# A nanobody on the helix face of a DUF1902 protein

An aspartate sits midway along one helix of the target, a DUF1902 domain-containing protein from Candidatus Kaiserbacteria, placing a negative charge among alanine, tyrosine and valine neighbours. The binder, a 116-residue nanobody, is modelled against this face. All structures and binding outcomes here are computational estimates, and none has been measured.

Target sequence: MNTFEKGTVKILLYKDTESGVWYGSALEFNLTVDGDDREVVFLELSRAIKDYIVSAREIGSAALLNQEADPDLLALWYAHSENRALATPSPYTPYLAGTESIAHG

Starting nanobody: QVQLVESGGGLVQPGGRLRLSCAASGFTTGPFSFQWYRQSPGTERELVAAIFWYGRNTDYGDSVKGRFTISRDNAKTTVYLEMNSLKPEDTATYYCSAISDSKKYWGRGTQVTVSS

Modelled complex:
């Protein structure tokens, strides 16, 4: 369970297979950014995560850091992390499944 | 310079309705999130509502949940607070705040008074 000072959030960098649009999501935040350039999307997600954590601290709600993730994205995250096929088709192609720390740097 | 300007406050009878606006300008990278806070004399400032510029996240204080709605205008960098079923306990100065580039900004506040 994440606190304002400690924890992790799952991040997923993925592409809509048909449109070619890139997405970056922080799963327990339900935070998603998009764009045409994978590297730009990744940098924007990193910045958005920092601003999200600051916002959650100012609001005083740890619940914002511990949301239920979108189950389809979570399944994609685990499948990619574990190098396994999904049980059901996904319109997205995963590129990176990782975590980001909530702790101060 | 970043500016947050609240408007829409005033005097209203119990059970009444008000809509507050927060017009934001001057962000170089754009805002990330907005909050409404309120404070009555002799009390601590309390969160009323929050909205994120990206995603679907909103949050509300327990005392206003179900009566107040926060929303935004994507094109205008403006945030609204729709206040319904107003009670005398809602009387306060209402402040808009925003987070951008990990910095917090405050408006000057607008007064809401709920009285017979």
């Amino acid at each position: 369970m994440n606190t304002f000072e400690k924890g992790t959030v799952k991040i997923l960098l993925y592409k809509d297979t048909e449109s070619g649009v890139w997405y970056g999501s922080a799963l327990e935040f339900n935070l998603t950014v998009d764009g045409d350039d994978r590297e730009v999307v990744f940098l924007e997600l990193s910045r958005a995560i920092k601003d999200y954590i600051v916002s959650a601290r100012e609001i005083g709600s740890a619940a914002l850091l511990n949301q239920e993730a979108d189950p389809d994205l979570l399944a994609l995250w685990y499948a990619h992390s574990e190098n396994r096929a999904l049980a059901t088709p996904s319109p997205y192609t995963p590129y990176l499944a990782g975590t980001e720390s909530i702790a101060h740097g | 310079q970043v500016q947050l300007v609240e408007s829409g406050g005033g005097l209203v009878q119990p059970g009444g309705r008000l809509r507050l606006s927060c017009a934001a300008s001057g962000f170089t990278t754009g805002p990330f999130s907005f909050q409404w806070y309120r404070q009555s004399p002799g009390t601590e400032r309390e969160l009323v509502a929050a909205i994120f510029w990206y995603g679907r996240n909103t949050d509300y204080g327990d005392s206003v949940k179900g009566r107040f709605t926060i929303s935004r205008d994507n094109a205008k960098t403006t945030v609204y607070l729709e206040m319904n079923s107003l009670k005398p306990e809602d009387t306060a100065t209402y402040y808009c705040s925003a987070i951008s580039d990990s910095k917090k900004y405050w408006g000057r506040g607008t007064q809401v008074t709920v009285s017979s």

Numbering runs sequentially along each chain and follows no antibody scheme. Target residues are always marked as such, and all others belong to the nanobody.

The aspartate is target D51. At the start, it hydrogen-bonds with D101 and S102 of CDR3, while K104 forms a salt bridge with target E58. F32 in CDR1 and F52 in CDR2 lie against the helix, and L47 and A50 cover target I59. Each round makes one edit to the parent, the best design so far, and is judged against it.

## CDR3 and CDR1 along the helix

Problem 1. What does I99Y do in CDR3?

Solution. It is predicted to be harmful. I99 rests against target V54, a natural pairing of branched hydrocarbon side chains. With tyrosine, no reliable complex emerges, perhaps because the longer ring does not fit. The parent stays.

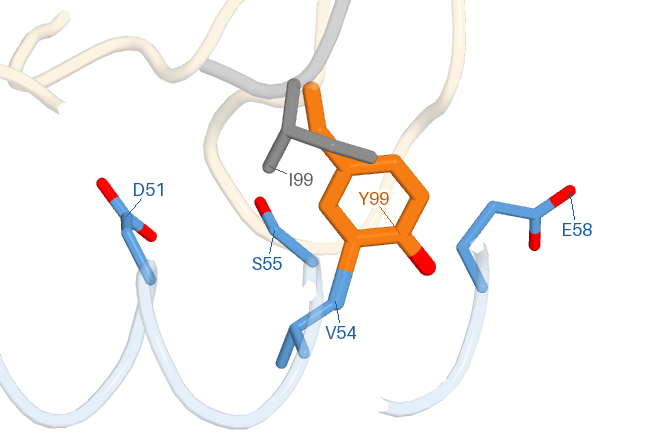
I99Y beside target D51, V54, S55 and E58, with the old side chain gray, the new one orange and target residues blue. Each close-up shows one of several predicted models, with close polar atoms joined by dashes; the description keeps to bonds found in a majority of the models.

Problem 2. How does Q35Y, at the end of CDR1, fare?

Solution. This edit is predicted to be harmful and is dropped. Q35 has no consistent contact with the target, yet the tyrosine variant cannot be placed with confidence. Contacts do not explain this, though added bulk could disturb neighbouring side chains.

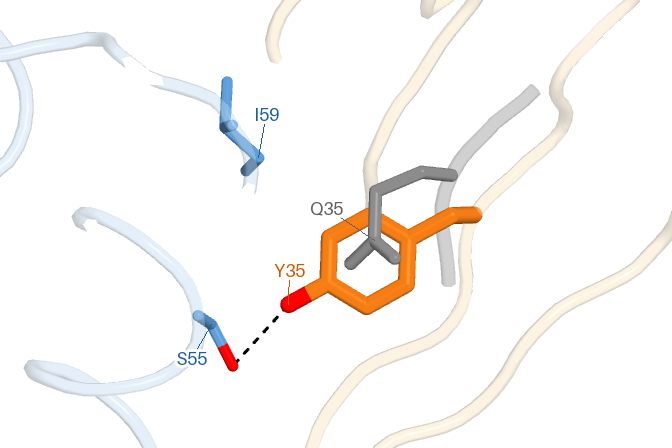
Q35Y with target S55 and I59.

Problem 3. What follows from S100R in CDR3?

Solution. The edit is predicted to be helpful, and it enters the parent. S100 only grazes target D51. The arginine lies near the similarly charged target R47, and S102 loses a hydrogen bond to target D51, so the contacts do not account for the gain. A positive charge may suit the wider acidic surroundings.

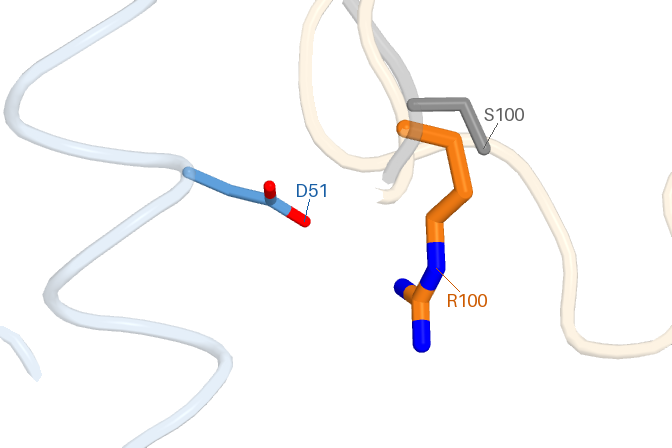
S100R next to target D51.

Problem 4. How does I99Y fare with R100 beside it?

Solution. Here it is predicted to be very harmful. In this parent, I99 fits against target V54, S55 and E58, and tyrosine again leaves the binding arrangement uncertain. The position seems to favor a compact side chain, and isoleucine remains.

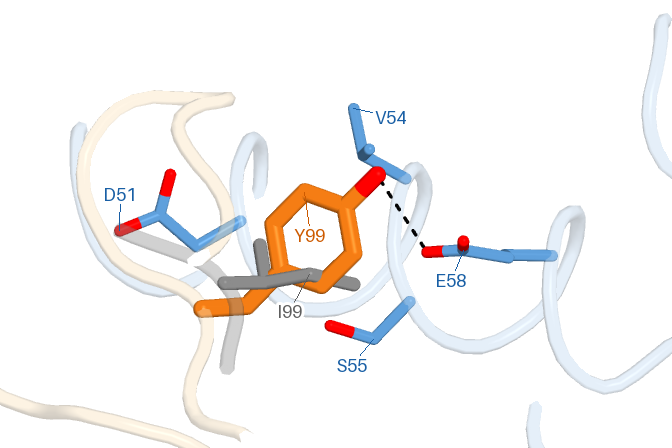
I99Y among target D51, V54, S55 and E58.

## Around target D51 and Y52

Problem 5. What is the effect of F32L in CDR1?

Solution. Leucine is predicted to be harmful, so it is not kept. F32 touches target L31, A48, D51 and Y52, and L32 keeps all but target L31. Elsewhere, Y54 gains contact with target A48, while D59 leaves target I59. Leucine probably gives up some of the ring's coverage without offering any new kind of interaction.

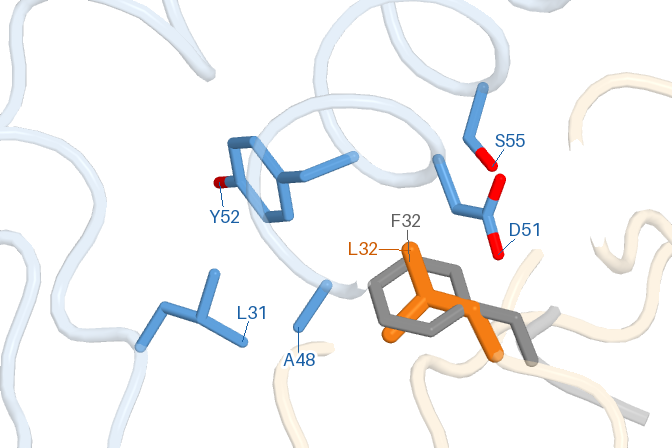
F32L with target L31, A48, D51, Y52 and S55.

Problem 6. Does S102I, in CDR3, make a difference?

Solution. It is predicted to be harmless, with about the same result as the parent, which is retained. The hydrogen bond to target D51 comes from the backbone and survives the swap. Isoleucine adds packing against target K50 and V54, but extra contact here brings no evident benefit.

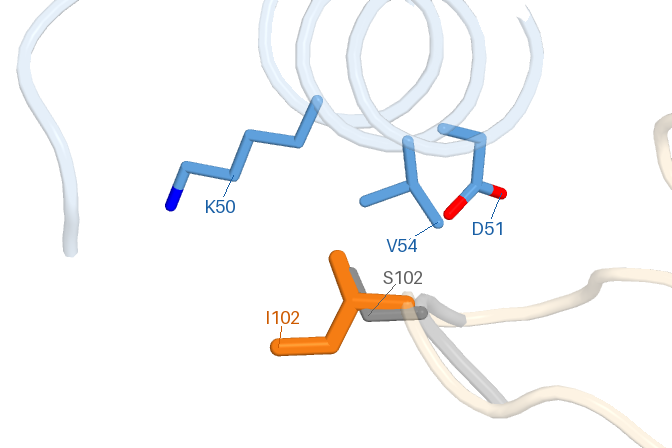
S102I near target K50, D51 and V54.

Problem 7. What happens when F52Y adds a hydroxyl in CDR2?

Solution. The change is predicted to be very harmful and is discarded. F52 nestles among target Y52, S55, I59 and L64, a largely nonpolar patch. The tyrosine variant has no dependable bound structure, possibly because the hydroxyl lacks room or a hydrogen-bonding partner.

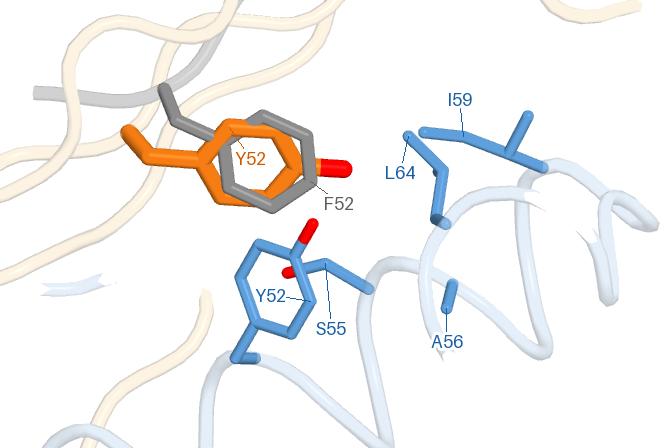
F52Y with target Y52, S55, A56, I59 and L64.

Problem 8. What about F52D at the same position?

Solution. Aspartate is also predicted to be very harmful, and no trustworthy complex results. It removes the ring that covers target Y52, I59 and L64, and burying its charge there would probably be costly. F52 stays.

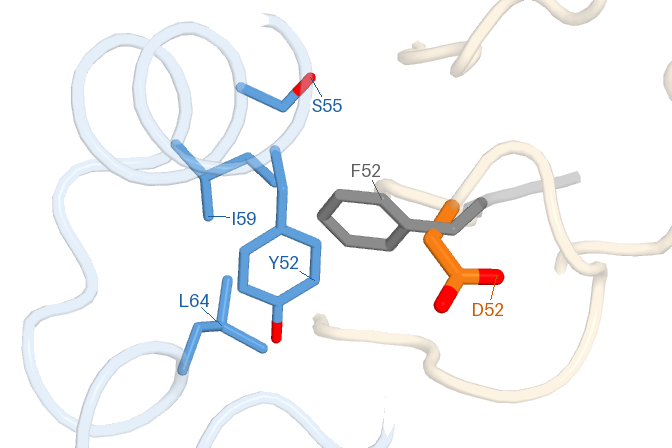
F52D laid onto the earlier design's pose, with target Y52, S55, I59 and L64.

Problem 9. What does F32H do in CDR1?

Solution. Histidine is predicted to be very helpful, and this design becomes the parent. Where phenylalanine only packs, H32 hydrogen-bonds to target E44 and D51 and lies against target R47, A48 and D51, giving up target L31 and Y52. Y54 now touches target T32 and E44 and hydrogen-bonds to the latter, although framework Y37 loses its bond to the backbone of target E58.

Both leucine and histidine lose target L31, but only histidine can compensate with polar bonds. A flat ring carrying nitrogens appears well matched to this acidic spot.

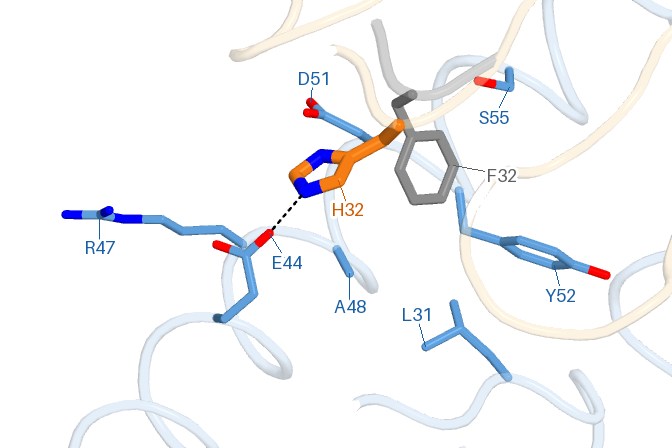
F32H among target L31, E44, R47, A48, D51, Y52 and S55.

## The charged patch and the neighbouring strand

Problem 10. How does D101N, which removes a charge from CDR3, turn out?

Solution. It is predicted to be very harmful, so D101 is kept. The aspartate bonds through its backbone to target D51 despite their like charges. Asparagine preserves that bond and removes the apparent repulsion, while N57 loses its packing on target Y52 and L64. The local contacts do not explain the penalty; aspartate may help shape the loop.

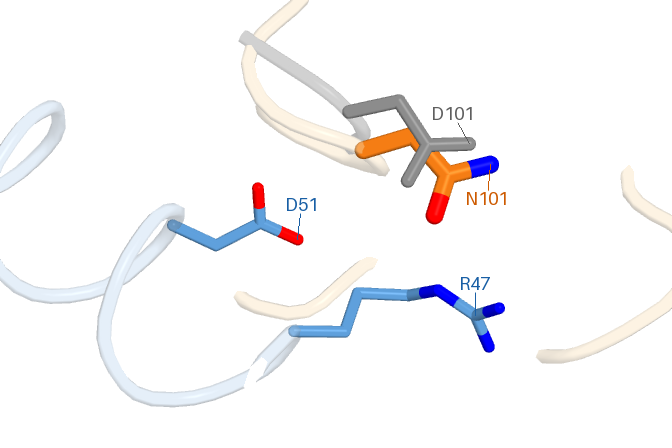
D101N with target R47 and D51.

Problem 11. What comes of R100P in CDR3?

Solution. Proline is predicted to be very harmful and is set aside. In this parent, R100 forms a salt bridge with target E44, while still lying near target R47. Proline cannot make that bridge and restricts the backbone. Either could be why the variant finds no convincing position on the target.

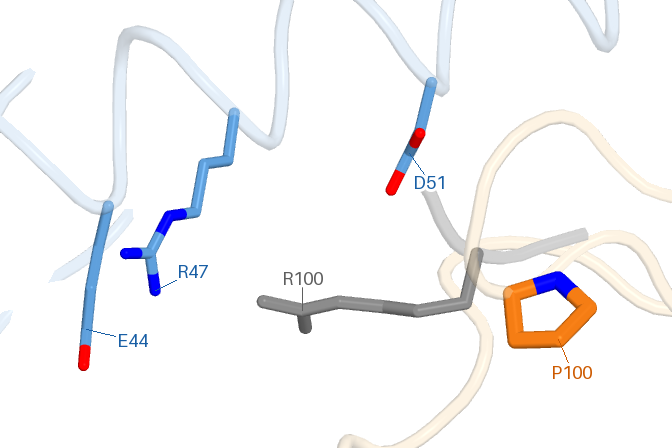
R100P with target E44, R47 and D51.

Problem 12. How does N57V fare in CDR2?

Solution. The prediction is that it is harmful. N57 hydrogen-bonds to target Y52, Q67 and the backbone of target F29, and packs against target Y52 and L64. Valine merely brushes target F29, L64 and Q67, and D59 loses contact with target I59. The loss of the amide's hydrogen bonds is the likely cost, and N57 remains.

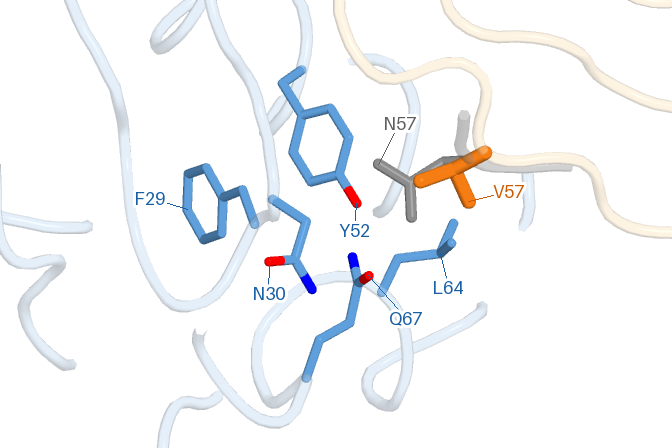
N57V with target F29, N30, Y52, L64 and Q67.

Problem 13. What does the larger ring of Y54W do in CDR2?

Solution. Tryptophan is predicted to be very harmful and is not adopted. Y54 spans target L31, T32 and V33 on the strand and target E44 and A48 on the helix, hydrogen-bonding to target E44. W54 keeps most of this and adds a backbone-to-backbone bond with target T32, but loses target A48. That may signal a poorer fit, though it hardly explains so large a drop.

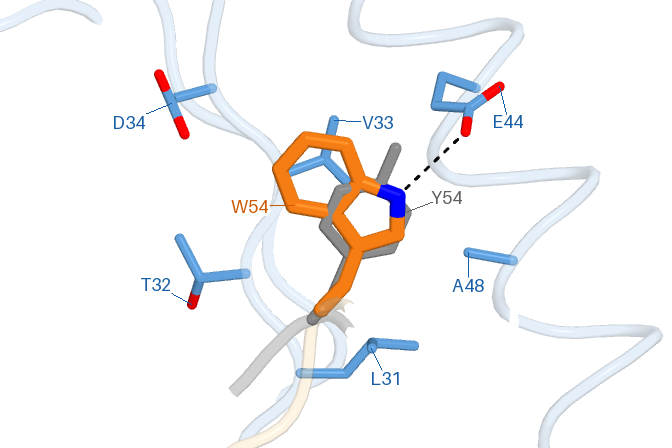
Y54W with target L31, T32, V33, D34, E44 and A48.

Problem 14. What is the result of D101H in CDR3?

Solution. It is predicted to be very harmful, leaving the parent unchanged. Histidine removes the negative charge near target D51, but the complex can no longer be modelled confidently. As with asparagine, the evidence suggests that aspartate has a role its direct contacts do not reveal.

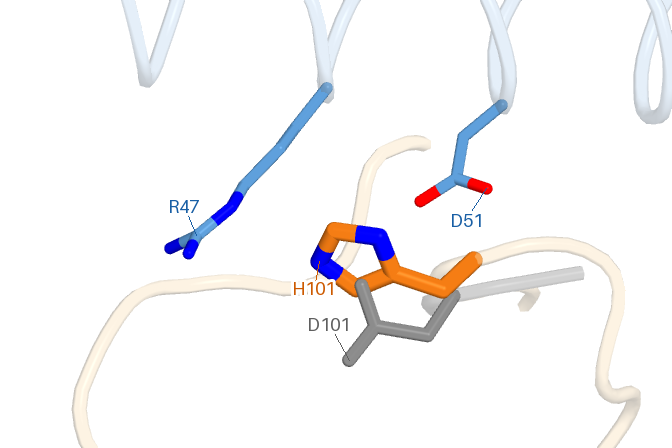
D101H laid onto the earlier design's pose, with target R47 and D51.

Problem 15. What happens when G55S adds a small side chain to CDR2?

Solution. Serine is predicted to be helpful and is carried forward. G55 only skims target N30 and T32, whereas S55 hydrogen-bonds to the backbone of target F29 and N30 and packs on target L31. Y54 gains a backbone-to-backbone bond with target T32, and N57 gains packing on target Q67.

In exchange, F52 loses contact with target I59, and N57 stops packing on target Y52 and L64. Fastening CDR2 to the strand's backbone seems to outweigh those losses.

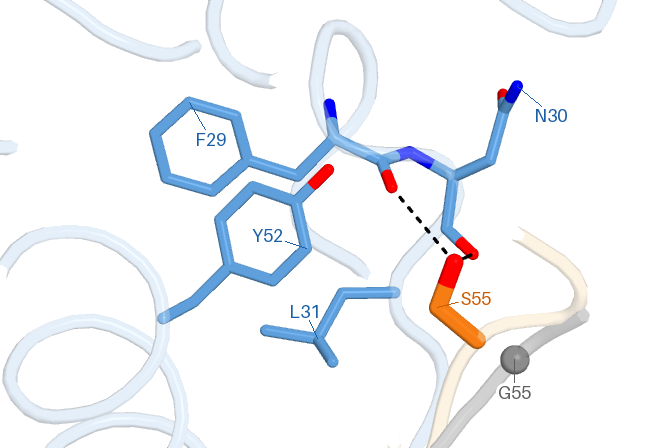
G55S beside target F29, N30, L31 and Y52.

Problem 16. How does D101N fare in the parent carrying S55?

Solution. Again it is predicted to be harmful, though less severely. The backbone bond to target D51 persists and the like-charge pairing disappears, so the contacts still offer no explanation. D101 is retained.

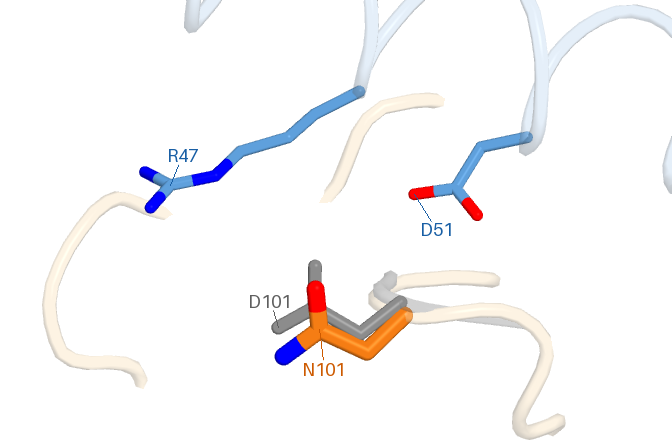
D101N near target R47 and D51.

Problem 17. And how does Y54W fare in this parent?

Solution. It is predicted to be harmful, so tyrosine stays. Both rings hydrogen-bond to target E44 and allow the backbone pairing with target T32, but tryptophan again misses target A48. F52 regains target I59 and N57 regains target L64, while S55 loses its bond to target F29 and N57 its packing on target Q67. The larger ring may nudge the loop out of its preferred position.

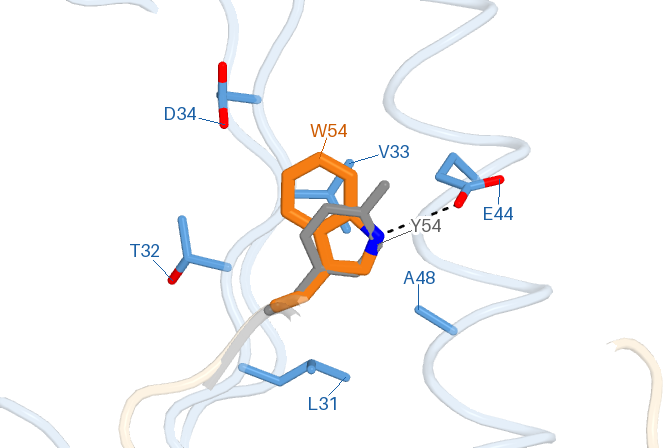
Y54W among target L31, T32, V33, D34, E44 and A48.

## Target E44 and the nonpolar patch

Problem 18. What does R100P do now that S55 is present?

Solution. Proline is once more predicted to be very harmful and is dropped. The salt bridge to target E44 vanishes, and P100 makes no lasting contact. H32 and Y54 also lose their hydrogen bonds to target E44, and Y54 loses packing on target T32. All three loops therefore seem to depend on one another around this glutamate.

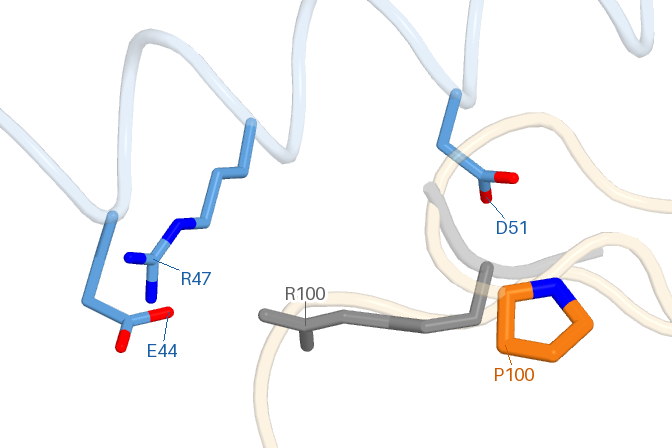
R100P beside target E44, R47 and D51.

Problem 19. What is the effect of F52T in CDR2?

Solution. Threonine is predicted to be very harmful, and the parent stands. F52 covers target Y52, S55 and L64, whereas T52 reaches only target Y52. D59 picks up target I59, but the bonds from the nanobody's Y54 and S55 to the backbone of target T32, F29 and N30 are lost. Together with the tyrosine and aspartate results, this suggests that a large, wholly nonpolar ring fills the patch and steadies CDR2.

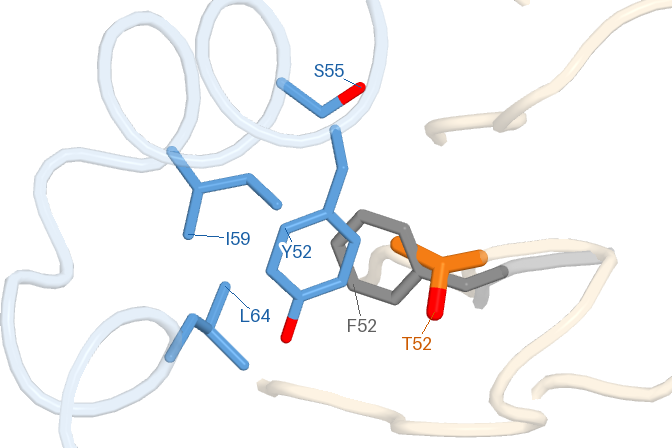
F52T with target Y52, S55, I59 and L64.

## The whole interface

The best design overall, from round 15, combines S100R, F32H and G55S. It is predicted to bind far better than the starting nanobody, with a confidently modelled interface.

Its sequence: QVQLVESGGGLVQPGGRLRLSCAASGFTTGPHSFQWYRQSPGTERELVAAIFWYSRNTDYGDSVKGRFTISRDNAKTTVYLEMNSLKPEDTATYYCSAIRDSKKYWGRGTQVTVSS

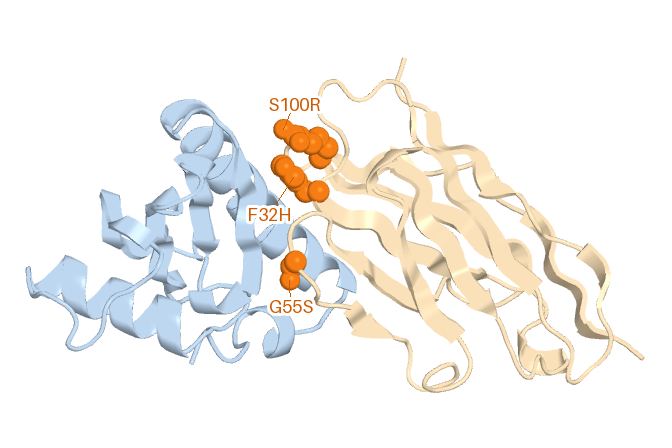
The final complex, with the target pale blue, the nanobody pale orange and the side chains that differ from the start as orange spheres.

The predictions favor a binder that meets the target's acids with polar and positive groups. H32 links target E44 and D51, Y54 hydrogen-bonds to target E44, and R100 forms a salt bridge with it. The CDR3 backbone at 101 and 102 holds target D51, with aspartate preferred at 101 and either serine or isoleucine tolerated at 102. K104, never varied, pairs with target E58.

Along the strand, they favor a small hydroxyl side chain at 55 and an amide at 57, both bonding to the target's backbone. The nonpolar surfaces call for closely fitted partners: phenylalanine at 52 against target Y52 and L64, and isoleucine at 99 against target V54.

The predictions disfavor tyrosine at 35 or 99, leucine at 32, polar replacements at 52, tryptophan at 54, valine at 57 and proline at 100. They also weigh against replacing D101 with asparagine or histidine, even though its charge looks misplaced beside target D51.